The binder, a nanobody, covers a patch made mostly of loops, with helix and strand residues alongside, on a DNA-directed DNA polymerase from green plants (Viridiplantae). The sequence used may be just one domain of the enzyme. All structures and binding outcomes here are computed predictions, and none has been checked by experiment.

Target sequence: MLIQVQEEMRNGEVSLEKYIITKTLTKPPEAYPDAKNQPHVQVAQRLKLSGYSTGWSVGDTVPYIICREQGAELNSSSGIAQRARHPDELKKDEGRWLVDIDYYLSQQILPVVSRLCASIQGTSPERIADCLGLDSSKYTE

Starting nanobody: QVQLQESGGGLVQPGGSLRLSCAASGSISGIDLLGWYRQPPGKQREWVATIYRKGKTLYADSVKGRFAISRDNAKNTVYLQMNDLKPEDTAVYYCNAGGPRENSWGQGTQVTVSS

Predicted structure:
């Protein structure tokens, strides 16, 4: 049930591992012309500069989670790539950075559920968004 | 948006205890994240503790085992029990209500730990 799933996510009951996204480096991090828009590249660069990792090679997979800093403004200007953090960074800064639940609900779950339920009565995108605790007014039509 | 008001701050000796309260203008039962932050003199505001809607708690390493956050949904109040207080706990303490459509801050209450 979508209501139960979003409640578990919003109550911190879903393990951190379920939110991990991985992406492979196809070139050195410094060679990406659009690095500022690439979550995995931002994570790789941050960890290399901080000395946390020994370095990144082409072909390496970079794990990350899209996060929000607790207490930050709702409409922060920070982009998604800047809010990507390695799971170890989350463990180090325990509690300061939390999983961006709304990102995962709106960008991962809602599109998939809407597509799978397109032919089922009463499963409009705005109703699905409402079940997920999202602003359903953004999903009319 | 909920309005928040902290109380319970004051002057206390090292090793002492204080209980902070944060009264909300409306229901907190549906608020996903309630928390306490503090701003030490001359420093930026830092996270202290969080309580989820169903009661799971998280604490900054510096306060684990000494501080306890709780919520009373019937009274629309969040508490921070602070034990074994140290001079480095001196700060203005702020209550925060957070979630997908909420980011509300209280006015703050001063806690001073000094002999």
């Amino acid at each position: 049930m979508l209501i139960q799933v979003q409640e578990e996510m919003r109550n911190g009951e879903v393990s951190l591992e379920k939110y991990i996204i991985t992406k492979t480096l196809t070139k050195p991090p410094e060679a990406y012309p659009d690095a500022k828009n690439q979550p995995h590249v931002q994570v790789a660069q941050r960890l290399k500069l901080s000395g946390y990792s020994t370095g990144w090679s082409v072909g390496d997979t970079v794990p990350y989670i899209i996060c929000r800093e607790q207490g930050a403004e709702l409409n922060s200007s920070s982009g998604i790539a800047q809010r990507a953090r390695h799971p170890d960074e989350l463990k180090k800064d325990e509690g300061r950075w939390l999983v961006d639940i709304d990102y995962y609900l709106s960008q991962q779950i809602l599109p998939v559920v809407s597509r799978l339920c397109a032919s089922i009565q009463g499963t409009s995108p705005e109703r699905i968004a409402d079940c997920l605790g999202l602003d359903s007014s953004k999903y009319t039509e | 948006q909920v309005q928040l008001q902290e109380s319970g701050g004051g002057l206390v000796q090292p090793g002492g205890s204080l209980r902070l309260s944060c009264a909300a203008s409306g229901s907190i039962s549906g608020i996903d994240l309630l928390g306490w932050y503090r701003q030490p003199p001359g420093k930026q505001r830092e996270w202290v503790a969080t309580i989820y809607r169903k009661g799971k708690t998280l604490y900054a390493d510096s306060v684990k085992g000494r501080f306890a956050i709780s919520r009373d949904n019937a009274k629309n109040t969040v508490y921070l029990q602070m034990n074994d207080l140290k001079p480095e706990d001196t700060a203005v303490y702020y209550c925060n209500a957070g979630g997908p459509r909420e980011n509300s801050w209280g006015q703050g209450t001063q806690v001073t730990v000094s002999s």

Residues are numbered sequentially along each chain, with no antibody numbering scheme. On the target, the patch takes in R10 to E13, the stretch from R68 to L74, D93 to L98, D102, and G133 to D135. Each mutant is made from the baseline, meaning the best design so far, and is compared with it.

## Mutant 1: R53S

Binder R53, in CDR2, only grazes target E7 and N11. The R53S variant's predicted affinity sinks below the baseline.

The mutant has no reliable pose, so its contacts cannot be read. Serine gives up both reach and positive charge, and a loose attraction to the acidic E7 may be what goes missing.

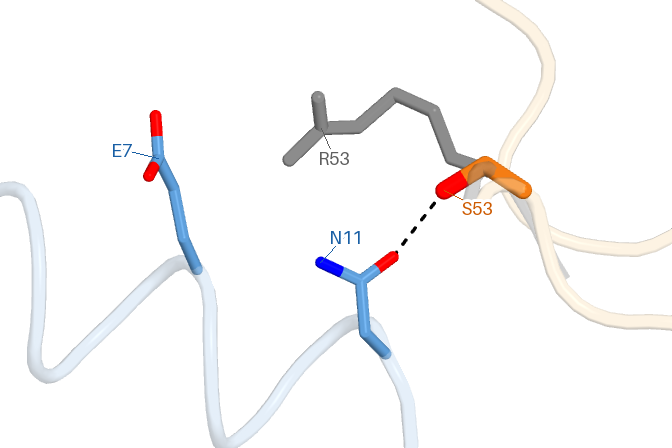
R53S beside target E7 and N11, with the old side chain in gray, the new one in orange and target residues in blue. Throughout, dashed lines are the polar contacts of just the one model drawn; the text follows the consensus of the predictions, so the two can differ.

## Mutant 2: R53Y

The same arginine, at the edge of target E7 and N11, becomes a tyrosine. The computed verdict on R53Y is reduced binding.

Again the nanobody cannot be placed with confidence. A small and a large neutral replacement both fall short, which suggests that arginine's charge or flexible reach matters more than bulk.

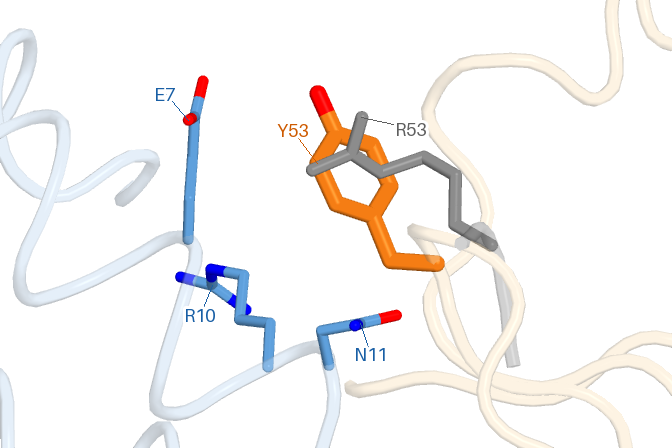
R53Y with target E7, R10 and N11.

## Mutant 3: P100L

Binder P100, in CDR3, rests against target D102. By prediction, P100L is a loss for binding.

No dependable complex emerges. Proline restricts the backbone, so leucine may loosen CDR3 while also putting a larger greasy group next to a carboxylate.

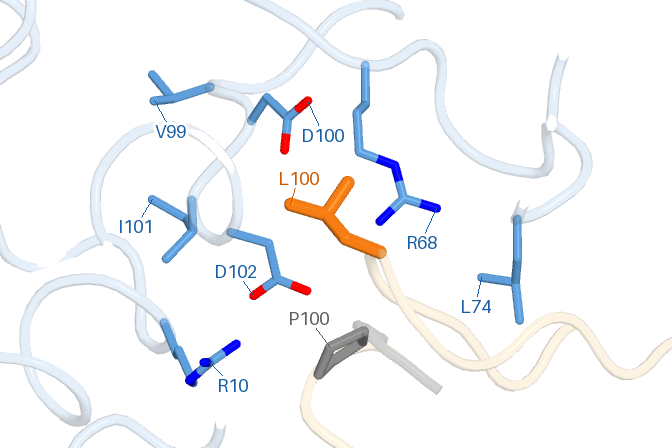
P100L laid onto the earlier design's pose, among target R10, R68, L74 and V99 to D102.

## Mutant 4: N103Q

Binder N103, in CDR3, hydrogen-bonds to the backbone of target A72 and lies against target L74. N103Q improves predicted binding and becomes the baseline.

The glutamine keeps both interactions and also packs against target G71. Binder Y37 settles onto G71 too, while binder W47 loses touch with target E94. The extra methylene probably lets the same amide chemistry sit more snugly along this loop, where glycine and alanine leave the backbone accessible.

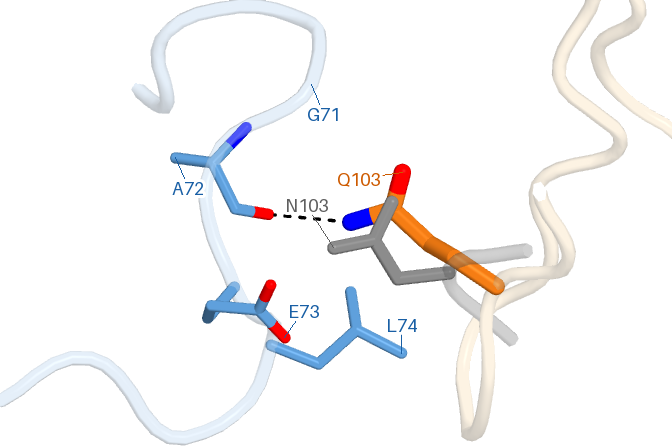
N103Q along target G71, A72, E73 and L74.

## Mutant 5: E102D

Binder E102, in CDR3, makes only slight contact with target L74. The E102D variant's modelled affinity falls far below the baseline.

The mutant has no trustworthy pose. Aspartate keeps the charge but holds it closer to the backbone, which might disturb the shape of CDR3. The faint original contact does not explain so large a drop.

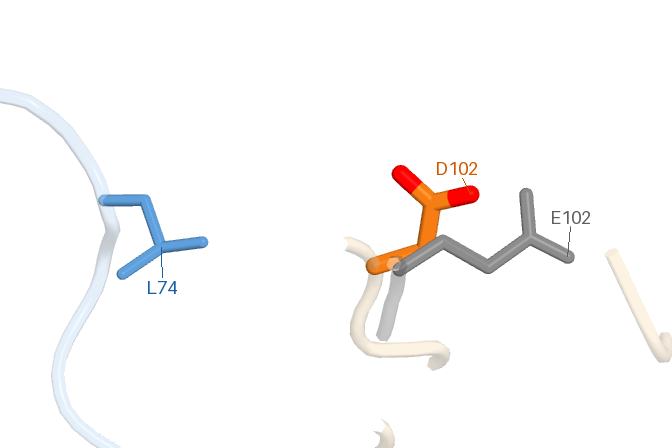
E102D near target L74.

## Mutant 6: K54F

Binder K54, in CDR2, lies against target N11. The predicted verdict on K54F is reduced binding.

The phenylalanine packs against target E7 and N11, its backbone hydrogen-bonds to N11, and the whole pose shifts. Binder D32 forms a salt bridge with target R10 but also nears the like charge of target D102. Binder L33 meets target R68, and binder Y52 comes off R10. An aromatic ring probably suits this polar helix less well than lysine, and the new contacts do not seem to repay the rearrangement.

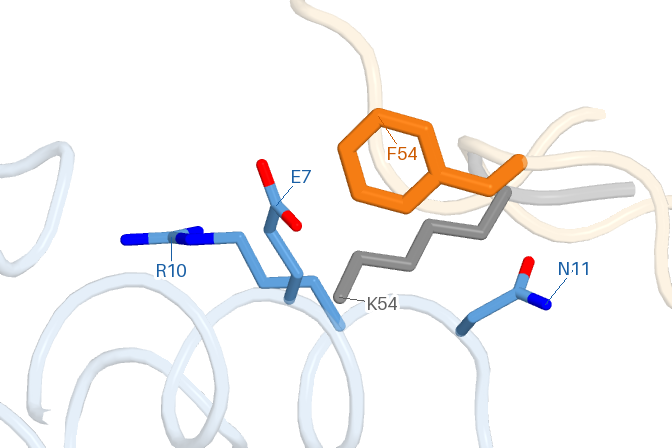
K54F with target E7, R10 and N11, the old binder laid onto the new pose.

## Mutant 7: L58D

Binder L58, in CDR2, brushes target Q70, G95 and L98. In the model, L58D is a large loss for binding.

No convincing pose is found. Aspartate would put a negative charge beside target L98 and not far from the acidic target E94, so the likely cost is the removal of a nonpolar fit, perhaps with repulsion added.

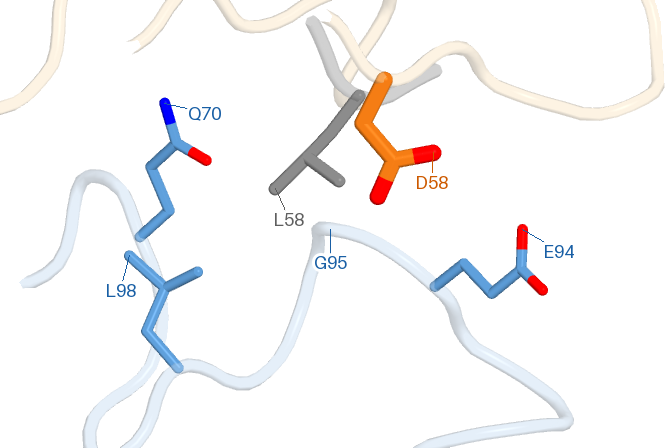
L58D with target Q70, E94, G95 and L98.

## Mutant 8: T50I

Binder T50, in CDR2, hydrogen-bonds to target Q70. T50I weakens predicted binding.

Isoleucine has no hydroxyl to offer Q70 and packs against target L98 instead, while binder L58 picks up target E94. Binder Y37 loses its hydrogen bond to the backbone of target G71, and binder W47 leaves Q70. The threonine appears to organize the contacts around Q70, and added hydrophobic packing is a poor substitute.

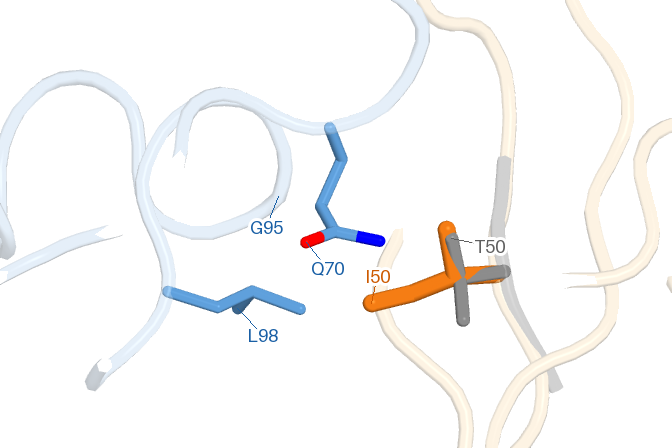
T50I with target Q70, G95 and L98.

## Mutant 9: Y59R

Binder Y59, in CDR2, has only a glancing contact with target E94. The Y59R variant's predicted affinity stays about level with the baseline, and the edit is not carried forward.

The arginine makes no lasting contact with the target. A salt bridge to E94 looks possible on paper, but the side chain probably faces solvent.

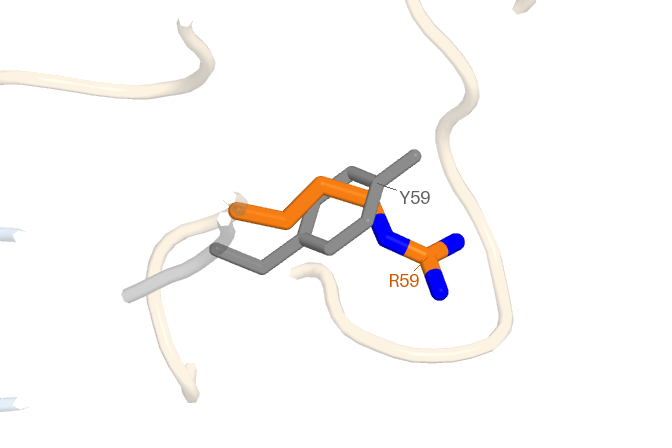
Y59R, with no target residue close enough to be drawn.

## Mutant 10: E102Y

Binder E102, which skims target L74, now becomes a tyrosine. The modelled verdict on E102Y is reduced binding.

The ring touches L74 just as lightly, although binder R101 gains packing against target D135. With aspartate and tyrosine both behind glutamate, neither charge alone nor size alone seems sufficient. Glutamate may support the loop itself, but the contacts leave the cause open.

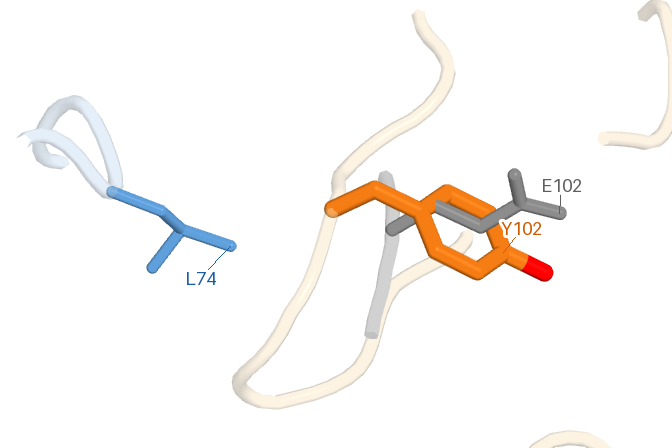
E102Y near target L74.

## Mutant 11: K56L

Binder K56, in CDR2, donates a hydrogen bond to the backbone of target G12. The prediction makes K56L a heavy loss for binding.

The complex cannot be modelled with confidence. Leucine is shorter and has no side-chain donor, so it presumably removes an anchor on this loop. Lysine's charge may also suit the neighborhood of target E13.

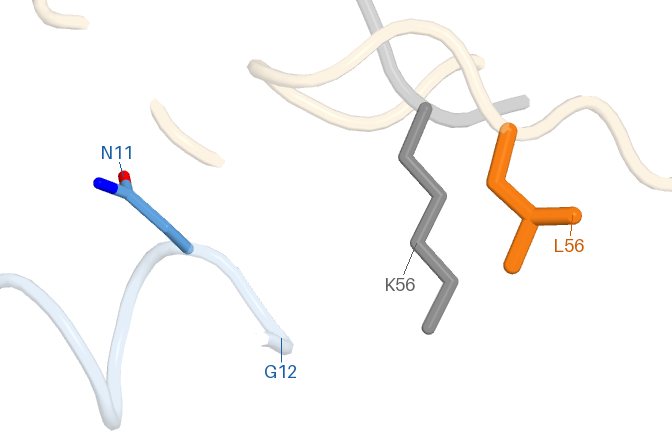
K56L beside target N11 and G12.

## Mutant 12: L58F

Binder L58, in light contact with target Q70, G95 and L98, becomes a phenylalanine. L58F greatly weakens predicted binding.

The pose is again unreliable. Phenylalanine keeps the position hydrophobic, yet like aspartate it brings a large drop. The spot probably needs leucine's size and shape as well as its nonpolar character, with little room for a rigid ring.

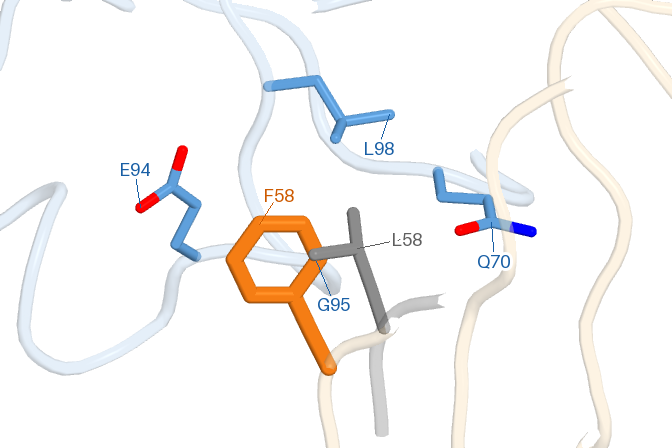
L58F with target Q70, E94, G95 and L98.

## Mutant 13: G98R

Binder G98, in CDR3, has no persistent contact with the target. The G98R variant's predicted affinity rises far above the baseline, and it becomes the new baseline, carrying N103Q with it.

The arginine packs against target R68 and L74 and hydrogen-bonds to the backbone of target A72. Elsewhere, binder D32 forms a salt bridge with target R10 and binder R101 packs against target D135, while binder L33 leaves target L98 and binder W105 leaves target G71. The long side chain probably fills space that glycine leaves empty and ties CDR3 to the target loop. That apparently outweighs having its positive charge close to R68.

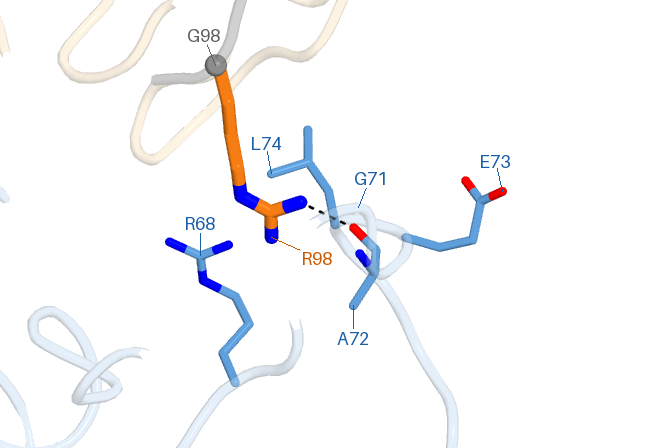
G98R with target R68, G71, A72, E73 and L74.

## Mutant 14: R98L

Binder R98, which lies against target R68 and L74 and hydrogen-bonds to the A72 backbone, becomes a leucine. The computed verdict on R98L is sharply reduced binding.

Leucine only grazes R68, with neither the hydrogen bond nor the L74 packing. Binder W105 returns to target G71, and binder L58 slips off target G95. Removing the like-charge pairing does not compensate, which suggests that the position needs arginine's length and polar tip, beyond simply being larger than glycine.

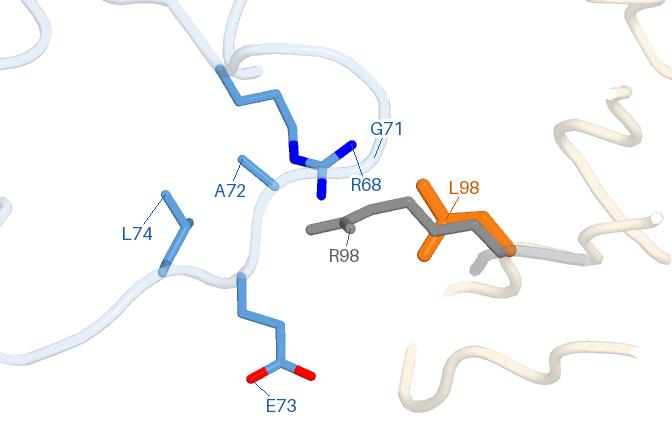
R98L with target R68, G71, A72, E73 and L74.

## Mutant 15: T50I

Binder T50 still hydrogen-bonds to target Q70, and the isoleucine edit is repeated on the baseline that now includes G98R. By prediction, T50I is a large loss for binding here.

This time no credible pose remains. The edit loses in both backgrounds, which supports the idea that Q70 needs a small polar partner and that the stronger predicted grip of CDR3 cannot replace it.

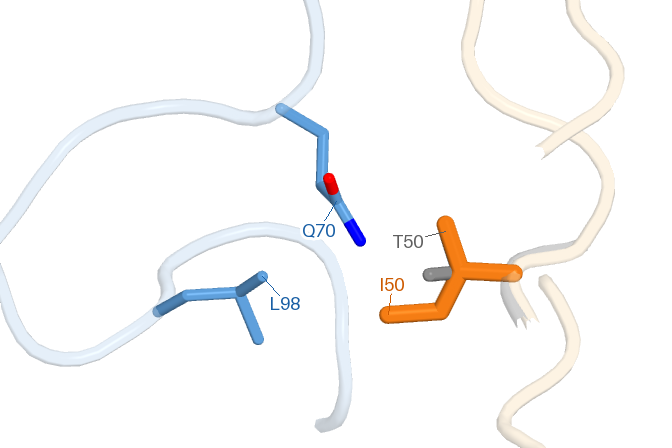
T50I with target Q70 and L98.

## The best design

The best design is mutant 13, which carries G98R and N103Q. It is predicted to bind far better than the starting nanobody, though its modelled interface is only moderately confident.

Final nanobody: QVQLQESGGGLVQPGGSLRLSCAASGSISGIDLLGWYRQPPGKQREWVATIYRKGKTLYADSVKGRFAISRDNAKNTVYLQMNDLKPEDTAVYYCNARGPREQSWGQGTQVTVSS

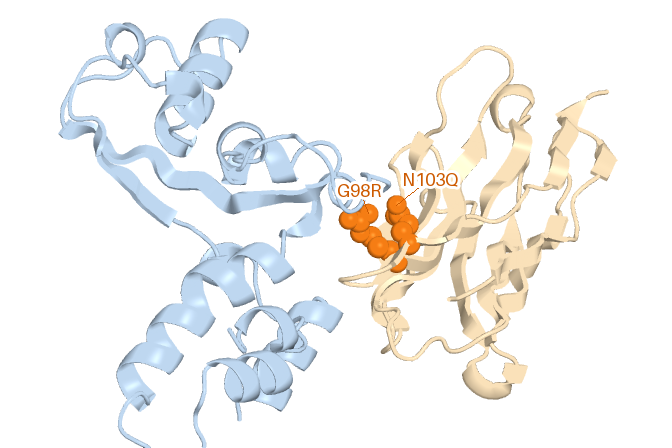
The whole final complex, with the target in pale blue, the binder in pale orange and the side chains that differ from the start as orange spheres.

## What the target wants

The predictions favor long side chains with hydrogen-bonding tips along the target stretch from R68 to L74. Arginine at binder 98 and glutamine at binder 103 both reach the A72 backbone and pack against L74. Next to them, target Q70 favors the small hydroxyl of binder T50, with framework Y37 and W47 packed around it.

At target R10 to G12, the predictions favor keeping binder R53, K54 and K56, all long and positively charged, with K56 donating to the G12 backbone. Binder D32 and Y52 also engage this region, though neither is varied. Leucine at binder 58, proline at 100 and glutamate at 102 do better than every replacement tried, while position 59 tolerates arginine.

The edits to avoid, by these predictions, are hydrophobic replacements for polar anchors at binder 50, 56 and 98, aromatic rings at 53, 54, 58 and 102, and aspartate at 58 or 102. A light contact does not mean that a position is free to change, and a nearby like charge need not rule out a side chain that packs and hydrogen-bonds well.